Q: The target is a DUF5666 domain-containing protein from unclassified Acidobacteriota, possibly just one domain of it: MKLRRSVVASLLTLMVLLPMSSQVGFAHHSRAHYGTEESTTKGVVVEYKWRNPHVYVVWAVKDETGKATQWVGEMASLTSMIADGMRKDSLKMGDEITVIAFPSKNAGSSEALIKKITKADGTVVVDNSRVPNIRQP

The starting binder is a nanobody: DVQLQASGGGSVQAGGSLRLSCVASQNIDRFLAMGWYRQVPGSQRERVALIAFDKSGYAGSVEGRFTISRDNAKNSIYLQMNNLKPEDSAVYYCRALADRTYWGQGTQVTVSS

The predicted pose of the binder on its target:
Amino acid sequence: MKLRRSVVASLLTLMVLLPMSSQVGFAHHSRAHYGTEESTTKGVVVEYKWRNPHVYVVWAVKDETGKATQWVGEMASLTSMIADGMRKDSLKMGDEITVIAFPSKNAGSSEALIKKITKADGTVVVDNSRVPNIRQP
Amino acid sequence: DVQLQASGGGSVQAGGSLRLSCVASQNIDRFLAMGWYRQVPGSQRERVALIAFDKSGYAGSVEGRFTISRDNAKNSIYLQMNNLKPEDSAVYYCRALADRTYWGQGTQVTVSS
């Protein structure tokens, strides 16, 4: 079953973020379960969580059957995201976006590590392709 | 093709209430989001409320007074508008976001002081 909006509250990756925020230098804990293959999705922002220890973006996409599903995208701390040019008002519910991310390797998961977000008008909200710091502040 | 039919507009005195309805021609669980926008003559349409999955978002000017809801069985969304003010007067449009944006016909809301 894909993540649903009600599961987003439980899927604030609470278990993954809280108990497993301890990370070793090779990878942020959350990165251990993310794959290395990029996924590009086009969709709409459902929720933009501007807080420590991680910024999160939840966005809706269509699956292969045309049904709406949502993804939960992990980003770095507020300090890191500010350094990358994001602000509290960079996104809002209803924004149409394209997201490049690394999905979780866990089967059935709709969690991903966000690499890049672009709005429909071409505005680049964030591009972490050059940023090791989203893993290591 | 998606068609959206909005209804429930009307005239009320300030402090009154109205409930807007929007019925879609397809199962709304296929839409990424749905919502209500409003427009006064000479202005751009502005977002009033959006609903996606179990999340709702509101314009600051209506938060606490308006409530968006969804009934998948009826392929409908609703906007409960309480404590209406003259500045809420506008044409209200239903929107559905899918592969592209679909708009319904407007329904007029007029609030007299």

How does it sit on the target?

A: All the structures and binding effects here are predictions, not measurements. Numbering is sequential along each chain, with no antibody scheme.

In CDR1, binder L32 nestles among target V44, A60, V61, K62 and A68. In CDR2, binder F53 covers a neighbouring patch, A52 meets target V46, and L50 meets target M93, whose backbone accepts a hydrogen bond from framework R47. Salt bridges join binder K55 to target E47 and binder R95, in CDR3, to target E96.

Q: L32E replaces that leucine on target V44, A60, V61, K62 and A68. How does predicted binding compare with the parent sequence, meaning the best design so far?

A: It is far worse, and no reliable binding arrangement emerges. Burying a carboxylate on this largely nonpolar patch is probably too costly.

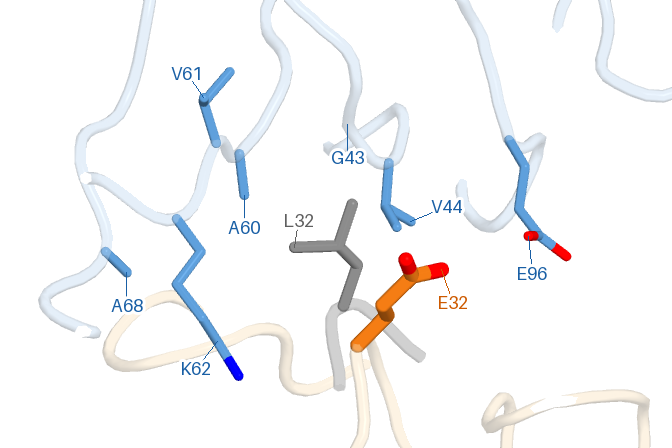
L32E, with the old side chain gray, the new one orange, and target residues including V44, A60 and A68 blue. Only one of the repeated predictions is pictured each time, with dashes for its possible hydrogen bonds; the description keeps to bonds found in a majority of the models.

Q: Binder D29, in CDR1, grazes target A68, while F53 lies against target A60, A68, T69 and Q70. Does D29G/F53W make the binder stickier?

A: No, it is predicted to be far less sticky, with no dependable placement. Glycine may loosen the loop, or tryptophan may be too bulky; this variant cannot separate them.

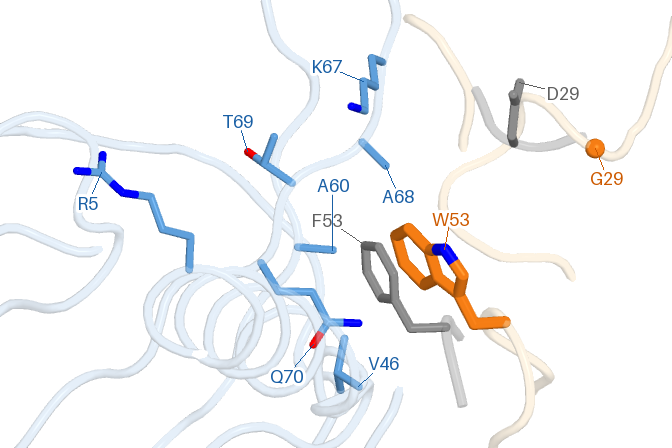
D29G/F53W with target A60, K67, A68, T69 and Q70.

Q: Binder K55 rests on target V46 and pairs with target E47. What does K55D do to the interaction?

A: It greatly loosens the modelled interaction, leaving the binder's position uncertain. Reversing the charge likely turns attraction to target E47 into repulsion.

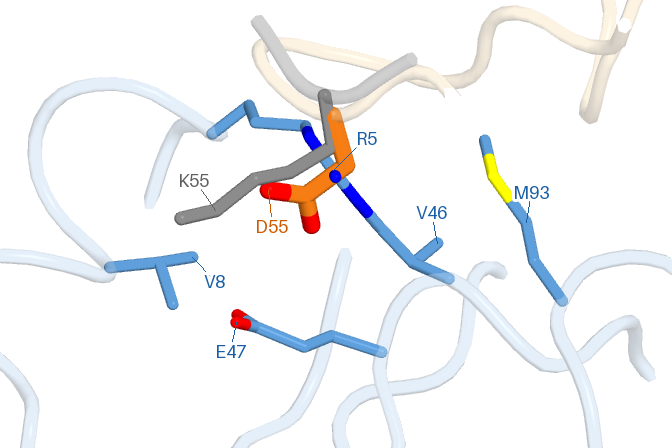
K55D overlaid on the parent's pose, near target V46 and E47.

Q: F53Y adds a hydroxyl to the ring on target A60, A68, T69 and Q70. Does it outperform the parent sequence?

A: No, it is predicted to underperform. Tyrosine loses target A60 but keeps the other contacts, suggesting that its polar tip fits poorly beside that nonpolar residue.

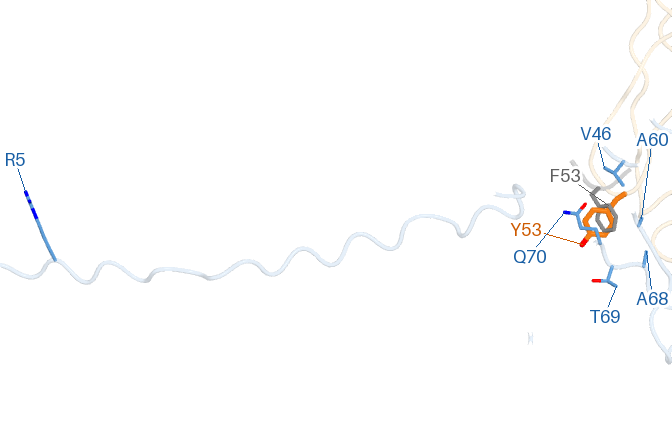
F53Y with target A60, A68, T69 and Q70.

Q: Binder R30, in CDR1, hydrogen-bonds to the backbone of target T65 and leans on target G66. Following R30L, how does binding compare?

A: It is predicted to be better, so R30L enters the parent sequence. Leucine trades those contacts for packing against target K67, whose long hydrocarbon stem plausibly suits a nonpolar neighbour.

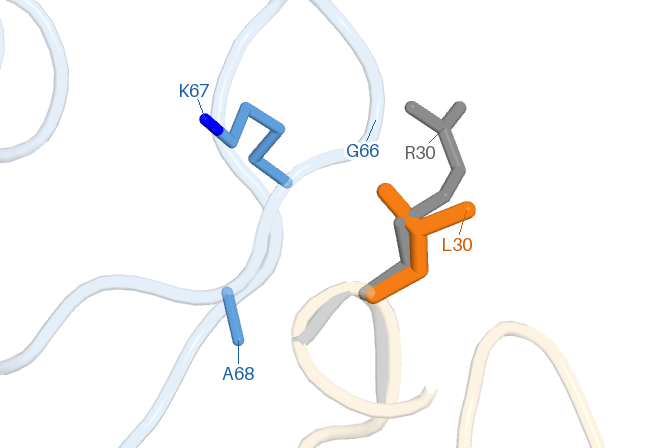
R30L with the binders superimposed, near target G66, K67 and A68.

Q: Binder L32 occupies the patch around target V44 and A60, and D99, in CDR3, brushes target K62. Is L32I/D99L stickier?

A: No, it is expected to be much less sticky, and it finds no convincing fit. Isoleucine branches closer to the backbone and may suit the patch poorly, though D99L could also contribute.

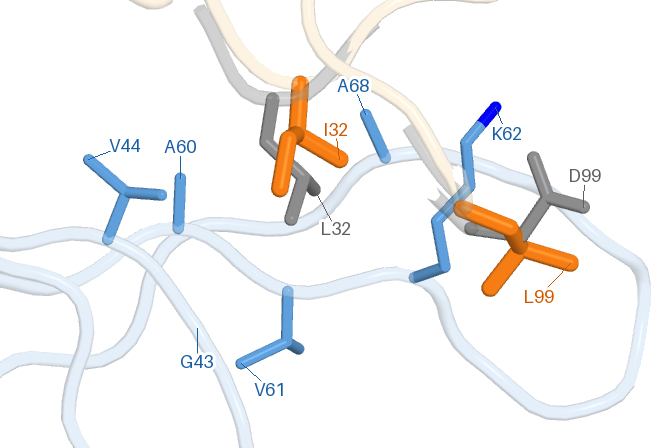
L32I/D99L with target V44, A60, K62 and A68.

Q: Binder L50 sits against target M93. What does L50Y do?

A: It sharply loosens the predicted interaction. Tyrosine keeps target M93 and also reaches target V44 and G94, so the contacts alone do not explain the loss. The larger ring may crowd the interface.

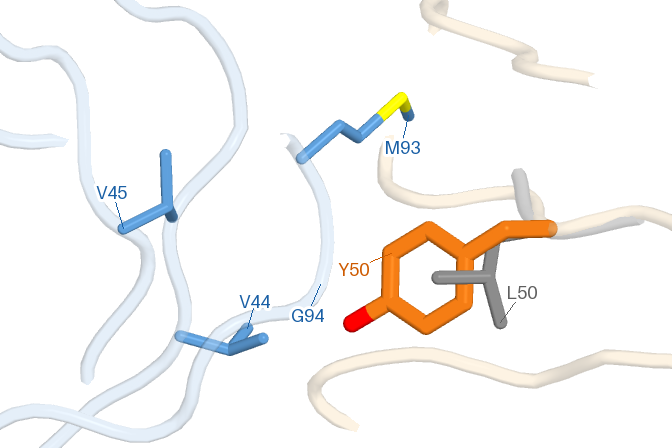
L50Y with target V44, M93 and G94.

Q: Does F53W alone, replacing the ring on target A60, A68, T69 and Q70, outperform the parent sequence?

A: No, it is predicted to fall far short. Tryptophan touches the same residues, while binder L30 loses target K67. Its extra bulk may shift how the binder sits.

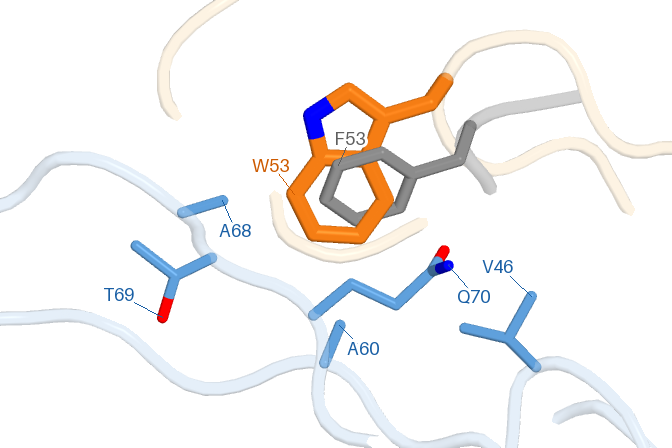
F53W with target V46, A60, A68, T69 and Q70.

Q: Binder F31, in CDR1, only skims target A68. How does binding compare after F31Y?

A: It is computed to be far worse. Tyrosine still skims that residue, binder R95 gains a hydrogen bond to the backbone of target G94, and binder L30 loses target K67. These changes offer no clear explanation for so large a drop.

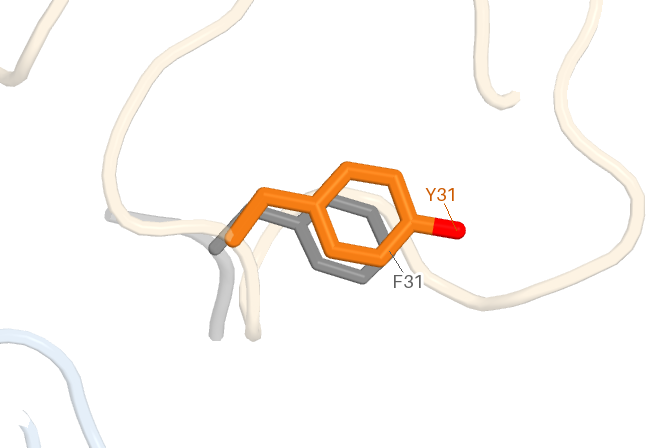
F31Y, with no target residue close enough to be drawn.

Q: Binder F53 covers target A60, A68, T69 and Q70, and D99 just reaches target K62. Does F53L/D99G make the binder stickier?

A: No, it is predicted to be far less sticky. Both positions keep their contacts; binder A33 now presses on target V44, and L30 leaves target K67. Leucine may fill the site less well than a flat ring, or glycine may make CDR3 too flexible.

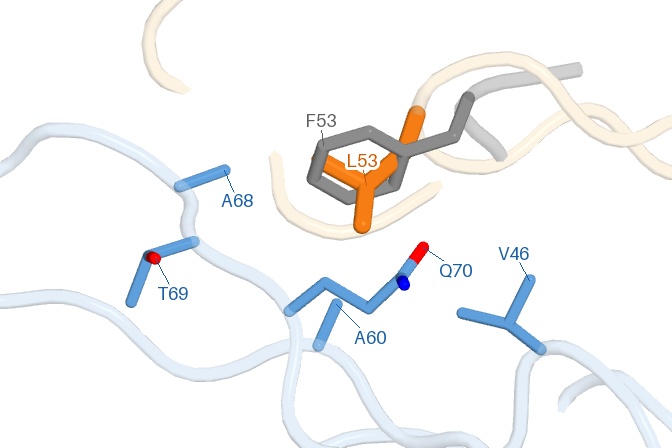
F53L with target A60, A68, T69 and Q70.

Q: L32V/S56T changes the leucine on the target's V44 and A60 patch, plus a CDR2 serine grazing target M93. What happens to the interaction?

A: It is predicted to loosen greatly, with no trustworthy placement. Valine may be too short or too differently branched to fill the patch, although S56T cannot be cleared of blame.

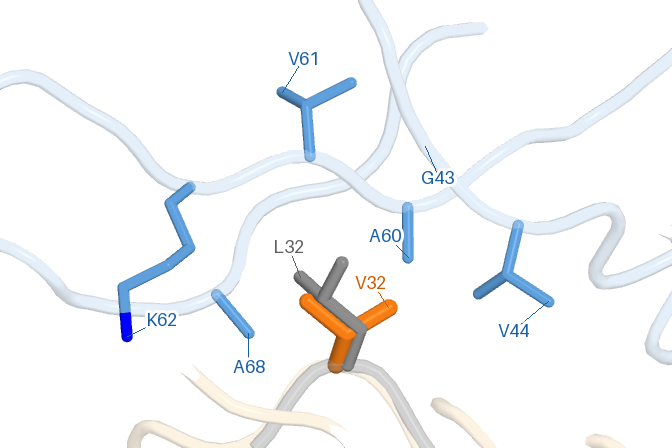
L32V overlaid on the parent's pose, near target V44, A60 and A68.

Q: Binder F31 lightly touches target A68, and R95 forms the salt bridge with target E96. Does F31D/R95N outperform the parent sequence?

A: No, its predicted binding is far poorer and its position unresolved. Neutral asparagine cannot form that salt bridge, and removing the ring at binder position 31 may disturb CDR1. Either could be responsible.

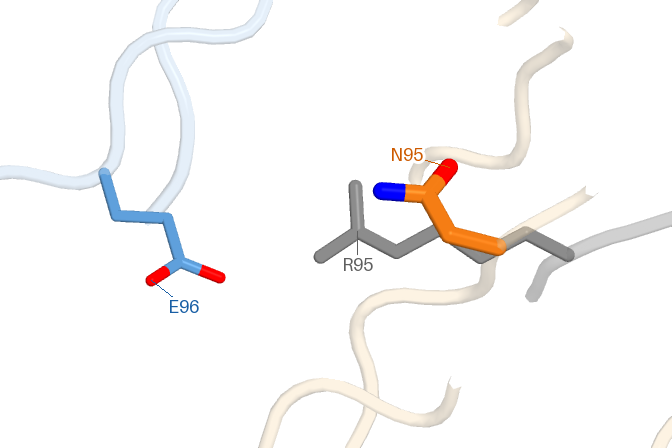
R95N with target E96.

Q: Binder D29 now brushes target K67 and A68, while G57, in CDR2, brushes target M93. Following D29I/G57F, how does binding compare?

A: It is expected to be much worse, and no well-defined complex emerges. Isoleucine may reshape CDR1, or the new ring may lack room, but neither effect is isolated.

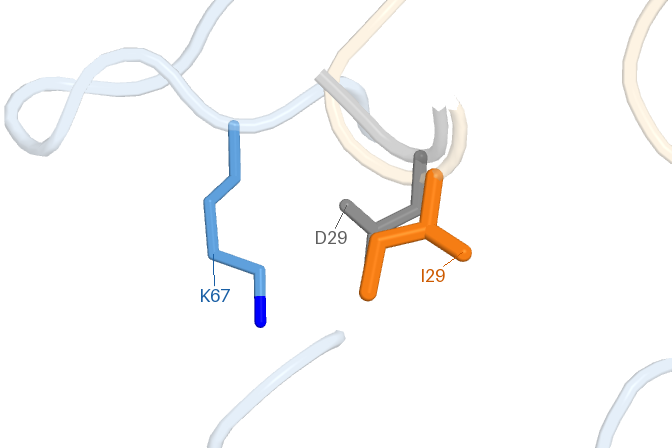
D29I overlaid on the parent's pose, near target K67.

Q: Binder I51 and G57, both in CDR2, make only glancing contact with target M93. Is I51L/G57L stickier?

A: No, it is predicted to be about equally sticky, so neither substitution is kept. Binder L57 settles against target M93, L51 still grazes it, and L30 loses target K67. Position 57 apparently has room for a side chain, and losing the L30 contact need not be costly.

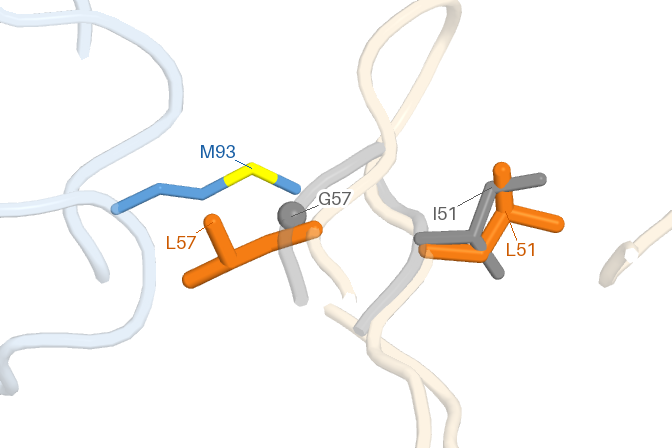
I51L/G57L with target M93.

Q: Binder A33, in CDR1, scarcely reaches target V44, and G57 scarcely reaches target M93. What does A33V/G57S do?

A: It tightens the predicted interaction, and both substitutions join R30L in the parent sequence. Binder V33 now rests on target V44, S57 meets target M93, and F53 gains target V46. Modestly larger side chains probably fill small gaps, though neither substitution can take the credit alone.

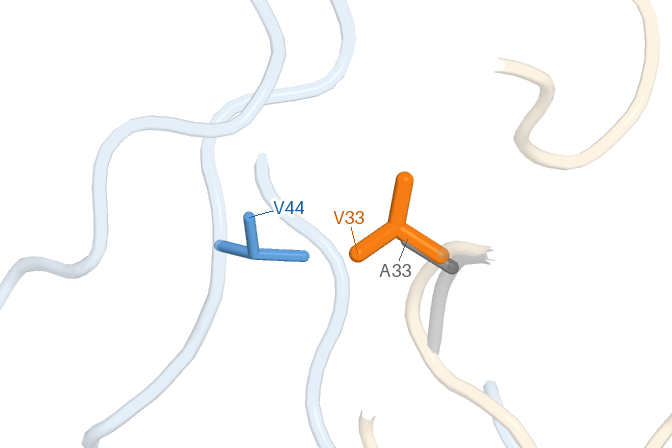
A33V with target V44.

Q: L50I changes the branching of the binder residue lying on target M93. Does it outperform this new parent sequence?

A: No, predicted performance is on par, and leucine stays. Isoleucine keeps target M93, which binder K55 now also contacts. An aliphatic side chain of the same size seems acceptable where tyrosine is not.

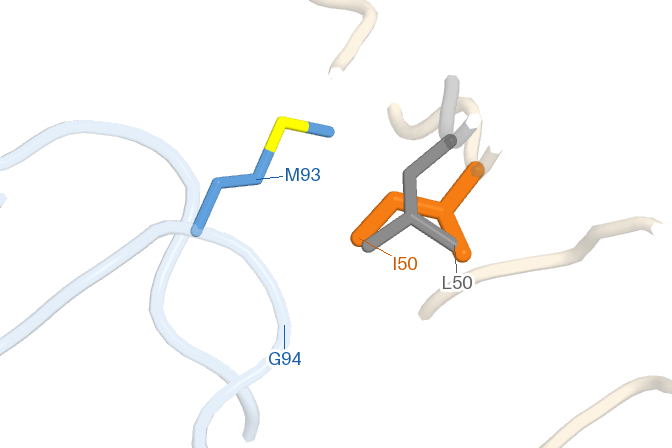
L50I with target M93 and G94.

Q: Binder L97, in CDR3, lies across target V44 and E96. How does binding compare following L97K?

A: It is predicted to be comparable, so the parent sequence stands. Lysine keeps target E96 but loses target V44. Favourable charge may offset the lost packing, although no new salt bridge appears.

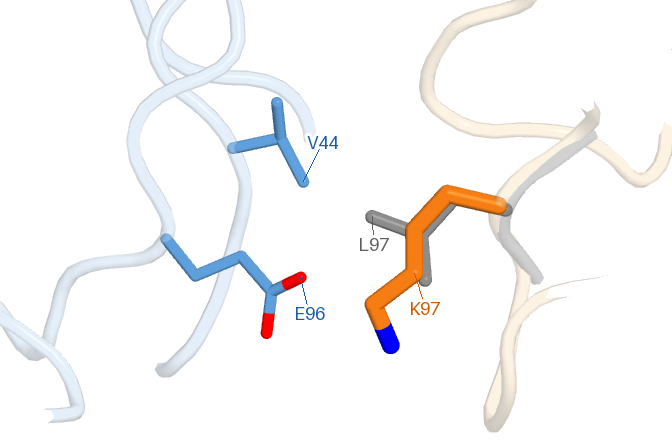
L97K with target V44 and E96.

Q: Which design is best overall?

A: The R30L/A33V/G57S variant: DVQLQASGGGSVQAGGSLRLSCVASQNIDLFLVMGWYRQVPGSQRERVALIAFDKSSYAGSVEGRFTISRDNAKNSIYLQMNNLKPEDSAVYYCRALADRTYWGQGTQVTVSS

It is predicted to bind far better than the starting design, with a confidently modelled interface. Both salt bridges persist. Binder D29, rather than L30, now lies against target K67, and its backbone hydrogen-bonds to that of target A68. Binder R47 still holds the backbone of target M93, though it sits near the like charge of target K92.

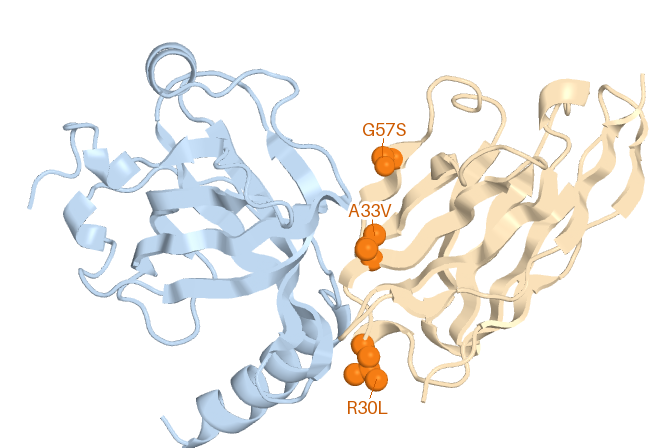
The whole final complex, with the target pale blue, the binder pale orange and the R30L/A33V/G57S side chains as orange spheres.

Q: What does this target want from a binder?

A: The predictions favor closely fitted nonpolar side chains over target V44, V46, A60 and A68. Leucine at binder position 32 and phenylalanine at 53 carry that packing, and every variant changing either fares worse. They also favor a medium aliphatic residue at binder position 50, against target M93, and positive charge at 55, facing target E47. The same probably holds for binder R95, facing target E96, though its role is not isolated.

Around that core, the binder does well with leucine at 30, phenylalanine at 31, and valine at 33 together with serine at 57, while position 97 accepts leucine or lysine. The predictions argue against negative charge at 32 or 55, tyrosine at 31, 50 or 53, and tryptophan at 53. Shape appears to matter more here than simply touching more of the target.